Nanobody variants against the ParE1/3/4 toxin

The target was toxin ParE1/3/4 from Enterobacterales, or possibly one domain of it. Its site spanned two loops and neighbouring strands and helices, with a mixture of hydrophobic, polar and charged side chains.

Target sequence: MGTFTLTDDAKEDLKEVKAYSLQHWNSAITRVYLQGMRNTMQIVADNDMGIDISAETWPGILCWPYERHSFFFVRVKGVIQVIGILHQSRLPKVLLKRRPA

Starting nanobody sequence: QVQLQESGGGLVQAGGSLRLSCAASGRTSSIREMGWYRQAPGKEREFVATISLDLGAYYADSVKGRFTISRDNAKNTVYLQMNSLKPEDTAVYYCAAIAPIYGSGGRGFLGARLYWGQGTQVTVSS

Predicted structure:
Amino acid sequence: MGTFTLTDDAKEDLKEVKAYSLQHWNSAITRVYLQGMRNTMQIVADNDMGIDISAETWPGILCWPYERHSFFFVRVKGVIQVIGILHQSRLPKVLLKRRPA
Amino acid sequence: QVQLQESGGGLVQAGGSLRLSCAASGRTSSIREMGWYRQAPGKEREFVATISLDLGAYYADSVKGRFTISRDNAKNTVYLQMNSLKPEDTAVYYCAAIAPIYGSGGRGFLGARLYWGQGTQVTVSS
Repeated sequence: MGTFTLTDDAKEDLKEVKAYSLQHWNSAITRVYLQGMRNTMQIVADNDMGIDISAETWPGILCWPYERHSFFFVRVKGVIQVIGILHQSRLPKVLLKRRPA
Repeated sequence: QVQLQESGGGLVQAGGSLRLSCAASGRTSSIREMGWYRQAPGKEREFVATISLDLGAYYADSVKGRFTISRDNAKNTVYLQMNSLKPEDTAVYYCAAIAPIYGSGGRGFLGARLYWGQGTQVTVSS
């Protein structure tokens, strides 16, 4: 069984997803959406899944979609670290600010 | 964009086999991942199998050893060979494809999108 973690930046992204969903829908819909997103992250962590987007970002960045969002992550020793969660209509330029030095 | 068409569903006895096919059309050169999901009555859609361009394949635990996913990149087609079928495999099976998305007018990469087929019914009788 794989493990996933979120960076502080990704946790903030998740809060924004939650806030937007609560504003436009309700708590029940939001809970199902966030649970589905977490379940998807777990499936990706349990398997060697991920779309390599190194050409679009920097080496080692992977991507996987969930509904209207994509999550972006790195994989180290069977653990994925989610560095961003972006709505599919948004340019992922915030990821450039999150590149390790 | 990407359009997906499933075929091969049907009614089969428990222990039997079916082979699903899914042909992709449209902007198929951008597809990075193809796979299968399923949705049983009253349940959430669940992951079944996925296969990458380099033919690495991954399976849900519930189907490992019984289902085999394969891909013909020249035909932009993915297959699901389902053996030793059980009544709990009864579901609508959806083909899925994942491709990067880009903004119009030369805007950059926006992430990945999952495209769905219309589904094909698989019914496994006791």

All structures and binding effects were predicted by a model, and experiments might show something different. Numbering is sequential along each chain rather than by an antibody scheme, and residues belong to the nanobody unless assigned to the target.

Initially, CDR1 lay against target I51 and W64, CDR2 covered target N47 to M49, and CDR3 reached across target P65 to the target's Q88 to P92 loop. Each trial was built on and compared with the template, the best design so far, and its mutations were carried forward only if they improved on it.

In trial 1, E33Y made predicted binding much stronger. The CDR1 glutamate had touched only target W64. Tyrosine kept that contact, added packing against target M49, G50 and I51, and hydrogen-bonded to the backbone of target G50. An aromatic ring probably suited this largely nonpolar patch better than a carboxylate. Although I101 lost contact with target Q88, Y33 entered the template.

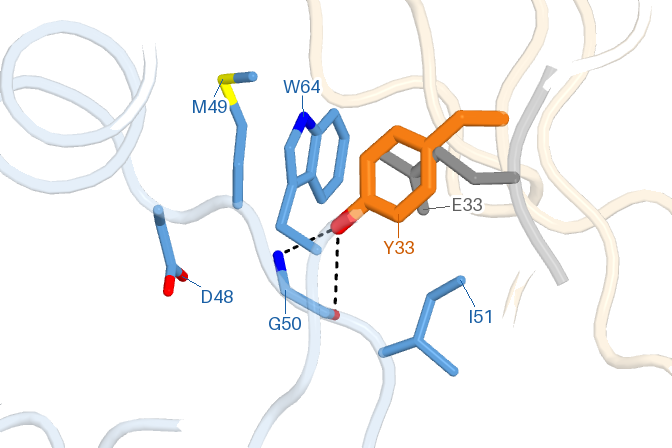
E33Y is shown beside target M49, G50, I51 and W64, with the old side chain gray, the new one orange and target residues blue. Here and below, any dashes link polar atoms that lie close in one sampled model; the description keeps to bonds found in a majority of the models.

Trial 2, A112R+L114Q, scored far below the template. Both CDR3 residues had rested against target P65, and the variant could not be placed reliably. Long polar side chains may have fitted poorly around the proline ring, but neither mutation was tested alone.

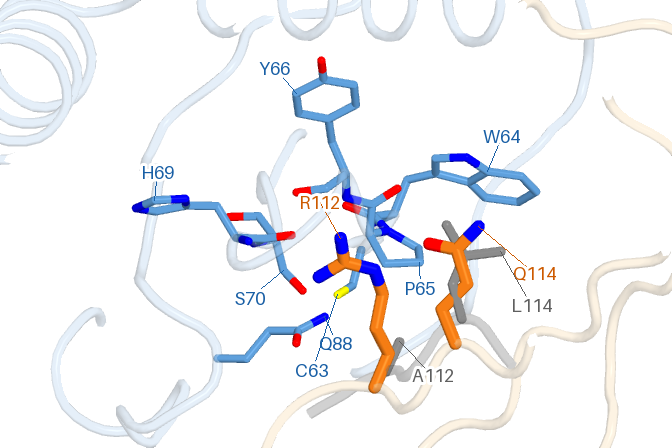
A112R+L114Q is laid onto the earlier design's pose near target W64, P65 and S70.

With Y58H+F109Y in trial 3, predicted affinity decreased. In CDR2, histidine preserved the tyrosine's contacts with target N47, D48 and M49 and added a hydrogen bond to target N47. In CDR3, Y109 stayed on target I53 but exchanged target E56 and P92 for target D52. The added hydroxyl may have displaced the ring, although either mutation could have caused the decline.

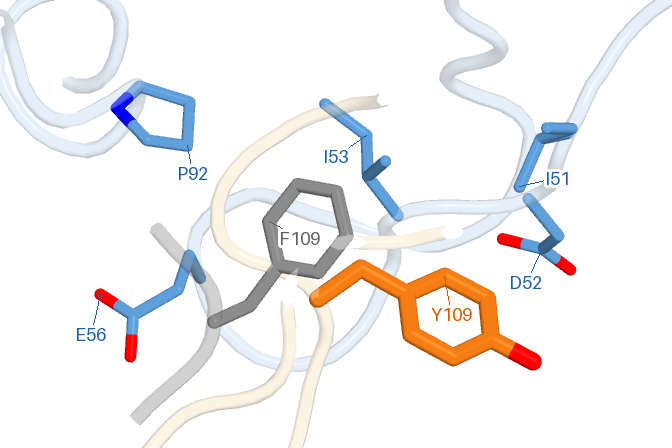
F109Y is shown with target D52, I53, E56 and P92.

Computed binding went down sharply with I98W in trial 4. The CDR3 isoleucine had nestled against target I51, W64 and P65, whereas the variant had no dependable binding arrangement. The indole was probably too large for that space.

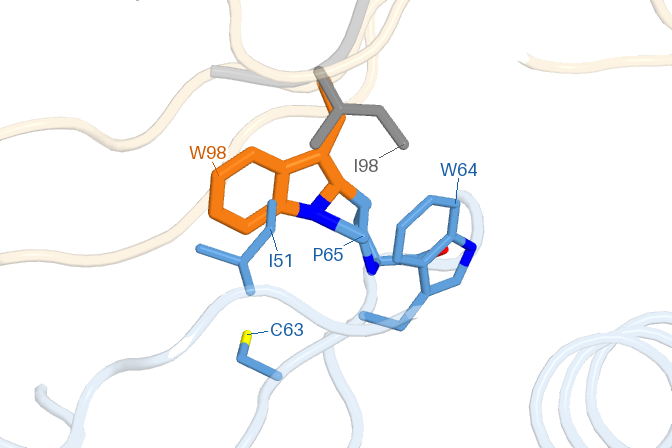
I98W appears beside target I51, W64 and P65.

Trial 5, Y58E, was predicted to bind more weakly. Glutamate retained the hydrogen bond to the backbone of target D48, but lost target M49 and brought a negative charge close to the aspartate's own. Contacts of E44 with target V32 and I98 with target I51 also disappeared. Reduced packing and repulsion may both have contributed in this template.

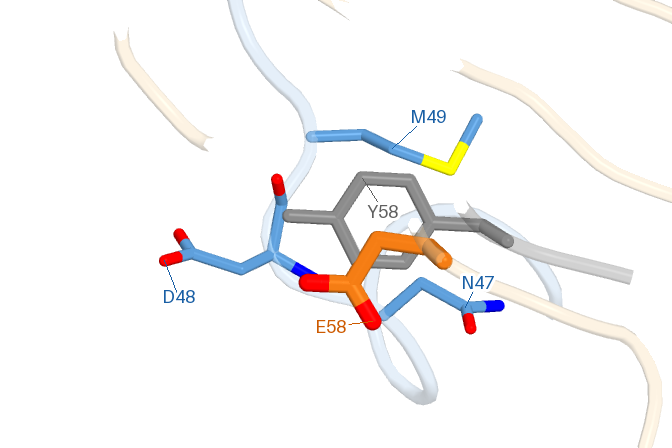
Y58E is shown with target N47, D48 and M49.

In trial 6, I98V+R113T increased predicted affinity. Valine, one carbon smaller, still reached target I51, W64 and P65, while threonine, like the CDR3 arginine it replaced, only grazed target P65 and Q88. Elsewhere, I101 regained target Q88. The contacts did not reveal which mutation helped, and both joined the template.

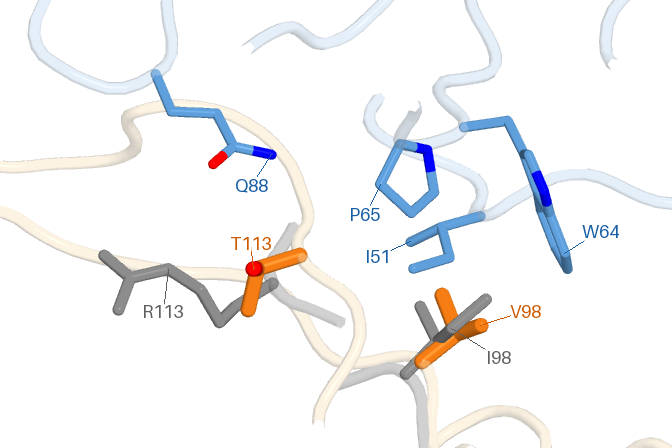
I98V+R113T is shown near target I51, W64, P65 and Q88.

Predicted binding was much weaker for Y33W+L110Q in trial 7. Tryptophan kept the hydrogen bond to target G50 and the packing against target M49 and W64, but no longer packed against target G50 or I51. In CDR3, L110 had lain along target R90 and L91, and glutamine reached only the latter. Poorer nonpolar packing at either position could have been responsible.

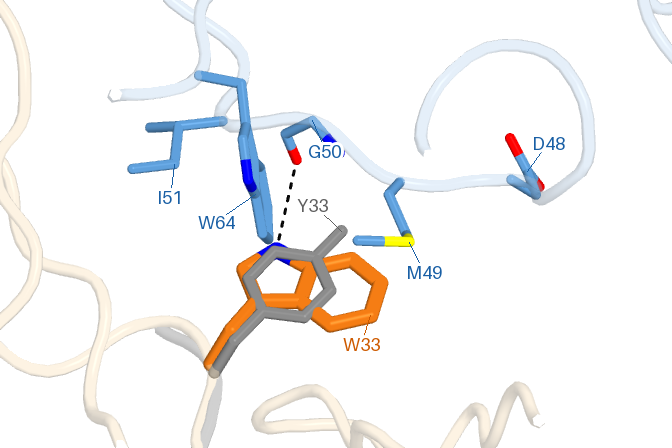
Y33W appears with target M49, G50, I51 and W64.

Trial 8 introduced T50L+Y58T and scored below the template. Leucine at CDR2 position 50 added target W64 to the existing contact with target M49. The short T58, however, touched only target N47, giving up target D48 and M49 and the backbone hydrogen bond, and Y33 lost target I51. These losses plausibly outweighed any benefit from the leucine.

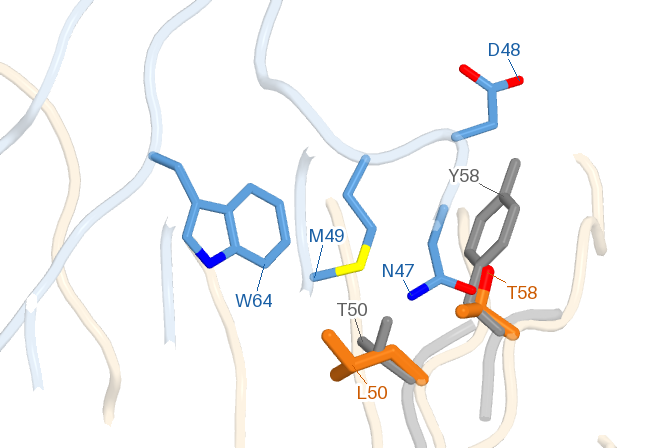
T50L+Y58T is shown with target N47, D48, M49 and W64.

For T50W+V98M in trial 9, predicted affinity decreased greatly. T50 had sat against target M49 and V98 against target I51, W64 and P65, but the variant's position was too uncertain to assign contacts. Both replacements were larger, so crowding at one or both positions was a possible cause.

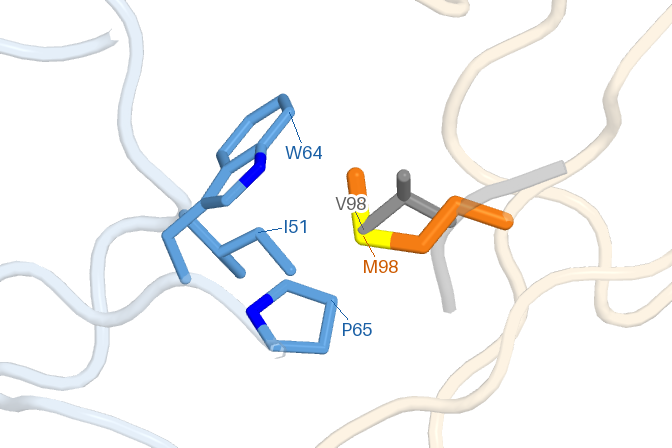
V98M appears beside target I51, W64 and P65.

Trial 10, Y58E+Y59N, left computed binding essentially unchanged. E58 touched only the like-charged target D48, losing target N47, target M49 and the backbone hydrogen bond. Position 59 merely brushed target N47 before and after. The contacts did not explain why this pair was tolerated when Y58E alone had set back the earlier template.

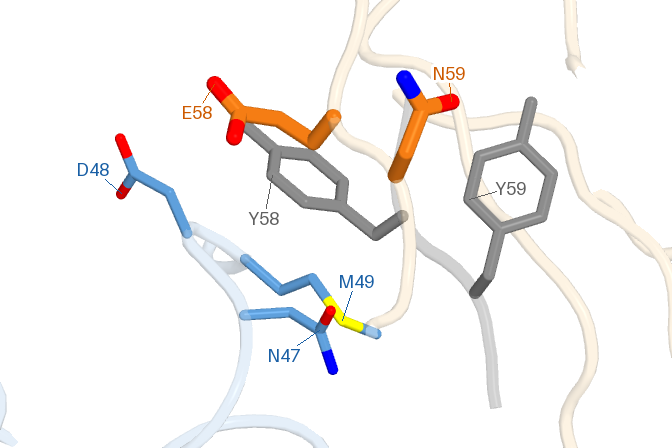
Y58E+Y59N is shown near target N47, D48 and M49.

The Y33I+A112Q variant of trial 11 was predicted to bind far more weakly, and no reliable complex emerged. Isoleucine lacked the ring and hydroxyl with which Y33 had engaged the loop around target G50. A112 had touched target P65 while its backbone hydrogen-bonded to target S70 and Q88, a close approach that may have left little room for glutamine.

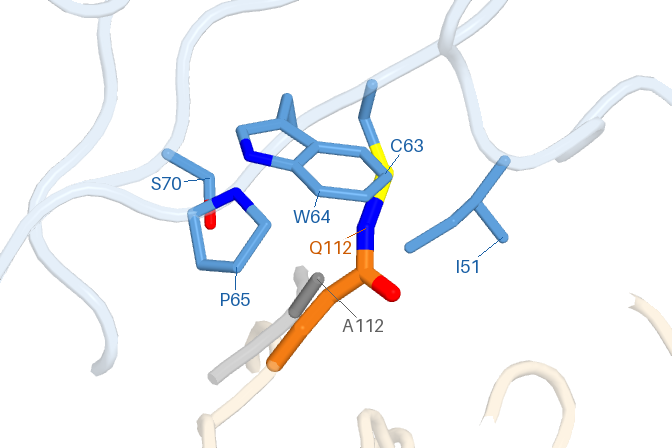
A112Q is shown with target W64, P65 and S70.

In trial 12, L110I lowered computed binding. The nanobody shifted, and residue 110 moved from target R90 and L91 to target E56 and P92. F109 and A112 gained target I51, but Y33, framework F47 and I101 lost their packing against target G50, M49 and Q88, respectively. Because the two side chains match in size and are both hydrophobic, isoleucine's branching nearer the backbone was the likely cause.

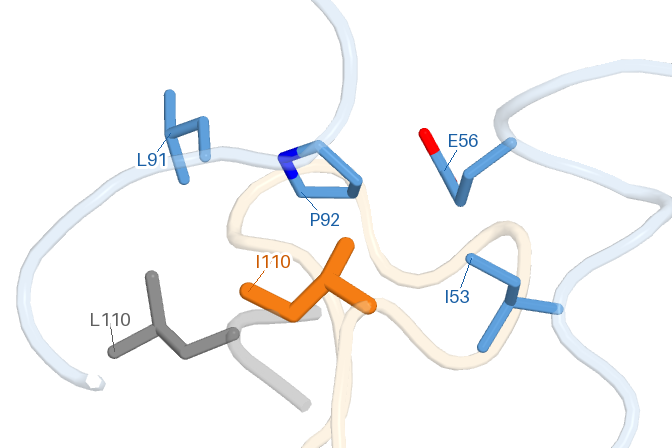
L110I is shown near target I53, E56, L91 and P92, with the old binder laid onto the new pose.

Trial 13, Y33N+L110I, scored far below the template. Asparagine kept only target W64 and made no hydrogen bond to target G50, while I110 contacted target L91 and P92. F109 gained target I51, but Y58 lost target M49 and its hydrogen bond to target D48. The steeper decline than with L110I alone suggested an additional cost of removing the tyrosine.

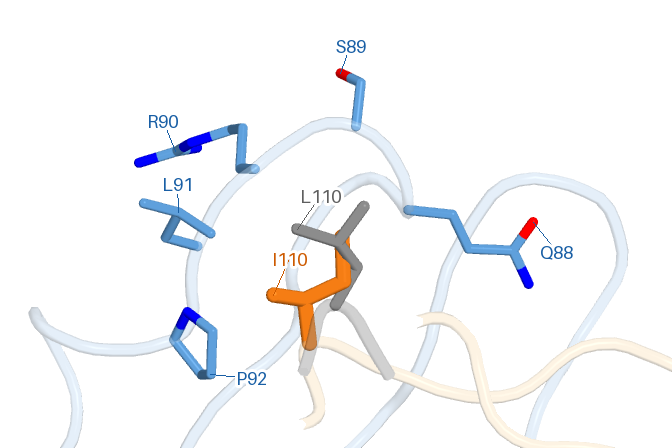
L110I appears beside target R90, L91 and P92.

With Y33L+Y59K in trial 14, predicted binding was much weaker. The variant could not be positioned with confidence, so its contacts were unknown. Y59 had only skimmed target N47, which made the loss of Y33's ring and hydrogen bond the likelier explanation, though the lysine could not be excluded.

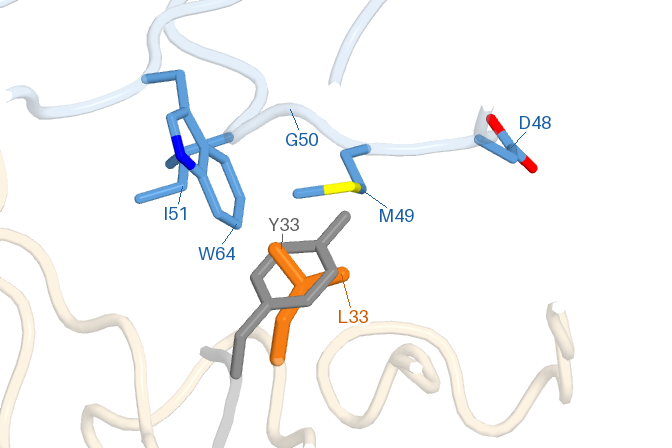
Y33L is shown with target M49, G50, I51 and W64.

V98Y, in trial 15, caused a large decrease in predicted affinity. Valine had fitted against target I51, W64 and P65, but tyrosine yielded no trustworthy model of the complex. Together with I98W, this suggested that the space could not accept an aromatic ring.

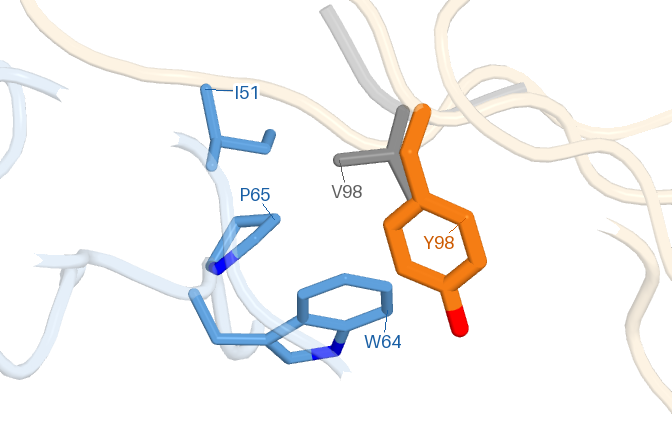
V98Y appears with target I51, W64 and P65.

Computed binding went down for G111L+L114V in trial 16. The CDR3 glycine had made only marginal contact with target C63, S70 and F72. Leucine instead lay against target Q88, which lost its contact with I101 and its hydrogen bond to the A112 backbone. V114 still touched target P65. The leucine may have disrupted its neighbours, but its effect was not isolated.

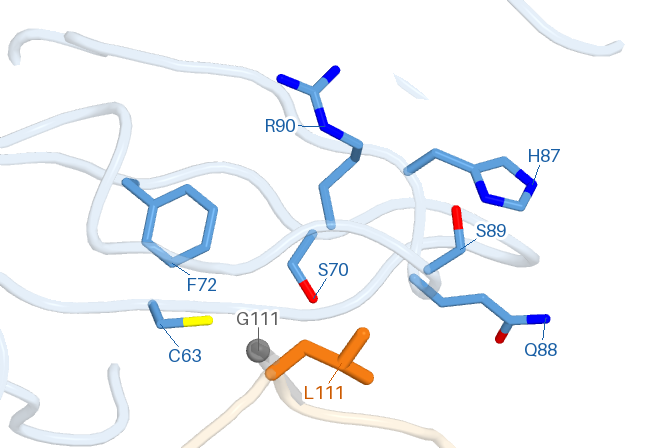
G111L is shown near target C63, S70, F72 and Q88.

Trial 17, G56R+L114I, was predicted to bind more tightly. G56 in CDR2 had made no consistent contact, whereas arginine formed a salt bridge with target D48. I114 retained only a light touch on target P65, where leucine had packed. The new charge pair was a plausible source of the gain, although the mutations were not separated, and both were kept.

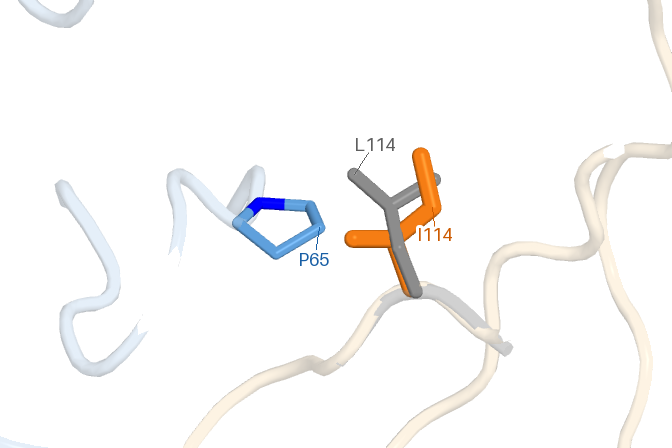
L114I appears beside target P65.

The best design overall was therefore E33Y+G56R+I98V+R113T+L114I, with predicted binding much stronger than that of the starting nanobody.

Final nanobody sequence: QVQLQESGGGLVQAGGSLRLSCAASGRTSSIRYMGWYRQAPGKEREFVATISLDLRAYYADSVKGRFTISRDNAKNTVYLQMNSLKPEDTAVYYCAAVAPIYGSGGRGFLGATIYWGQGTQVTVSS

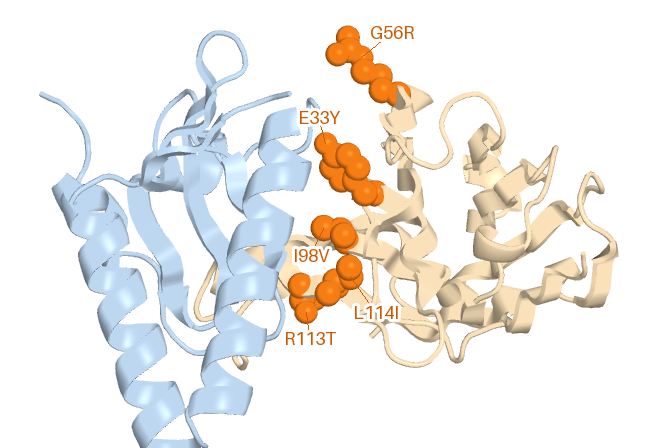
The whole final complex is shown with the target pale blue, the binder pale orange and the side chains that differ from the start as orange spheres.

Taken together, the predictions favored a binder that closely fitted the hydrophobic surface of target M49, I51, W64 and P65. The clearest preference was for tyrosine at position 33, which combined aromatic packing with a hydrogen bond to the backbone of target G50. Compact side chains were favored nearby: valine or isoleucine at 98, threonine at 50, and alanine at 112, whose backbone bonded to target S70 and Q88. Around target D48, the best design paired Y58 with a positive R56. On the CDR3 side, it kept F109 against target I53, E56 and P92, and L110 against target R90 and L91.

Single mutations argued against aromatic residues at 98, isoleucine at 110 and, less consistently, glutamate at 58. With less certainty, because the mutations came in pairs, the predictions also disfavored replacing Y33, enlarging residues 50, 111 or 112, and adding polar groups at 109 or 110.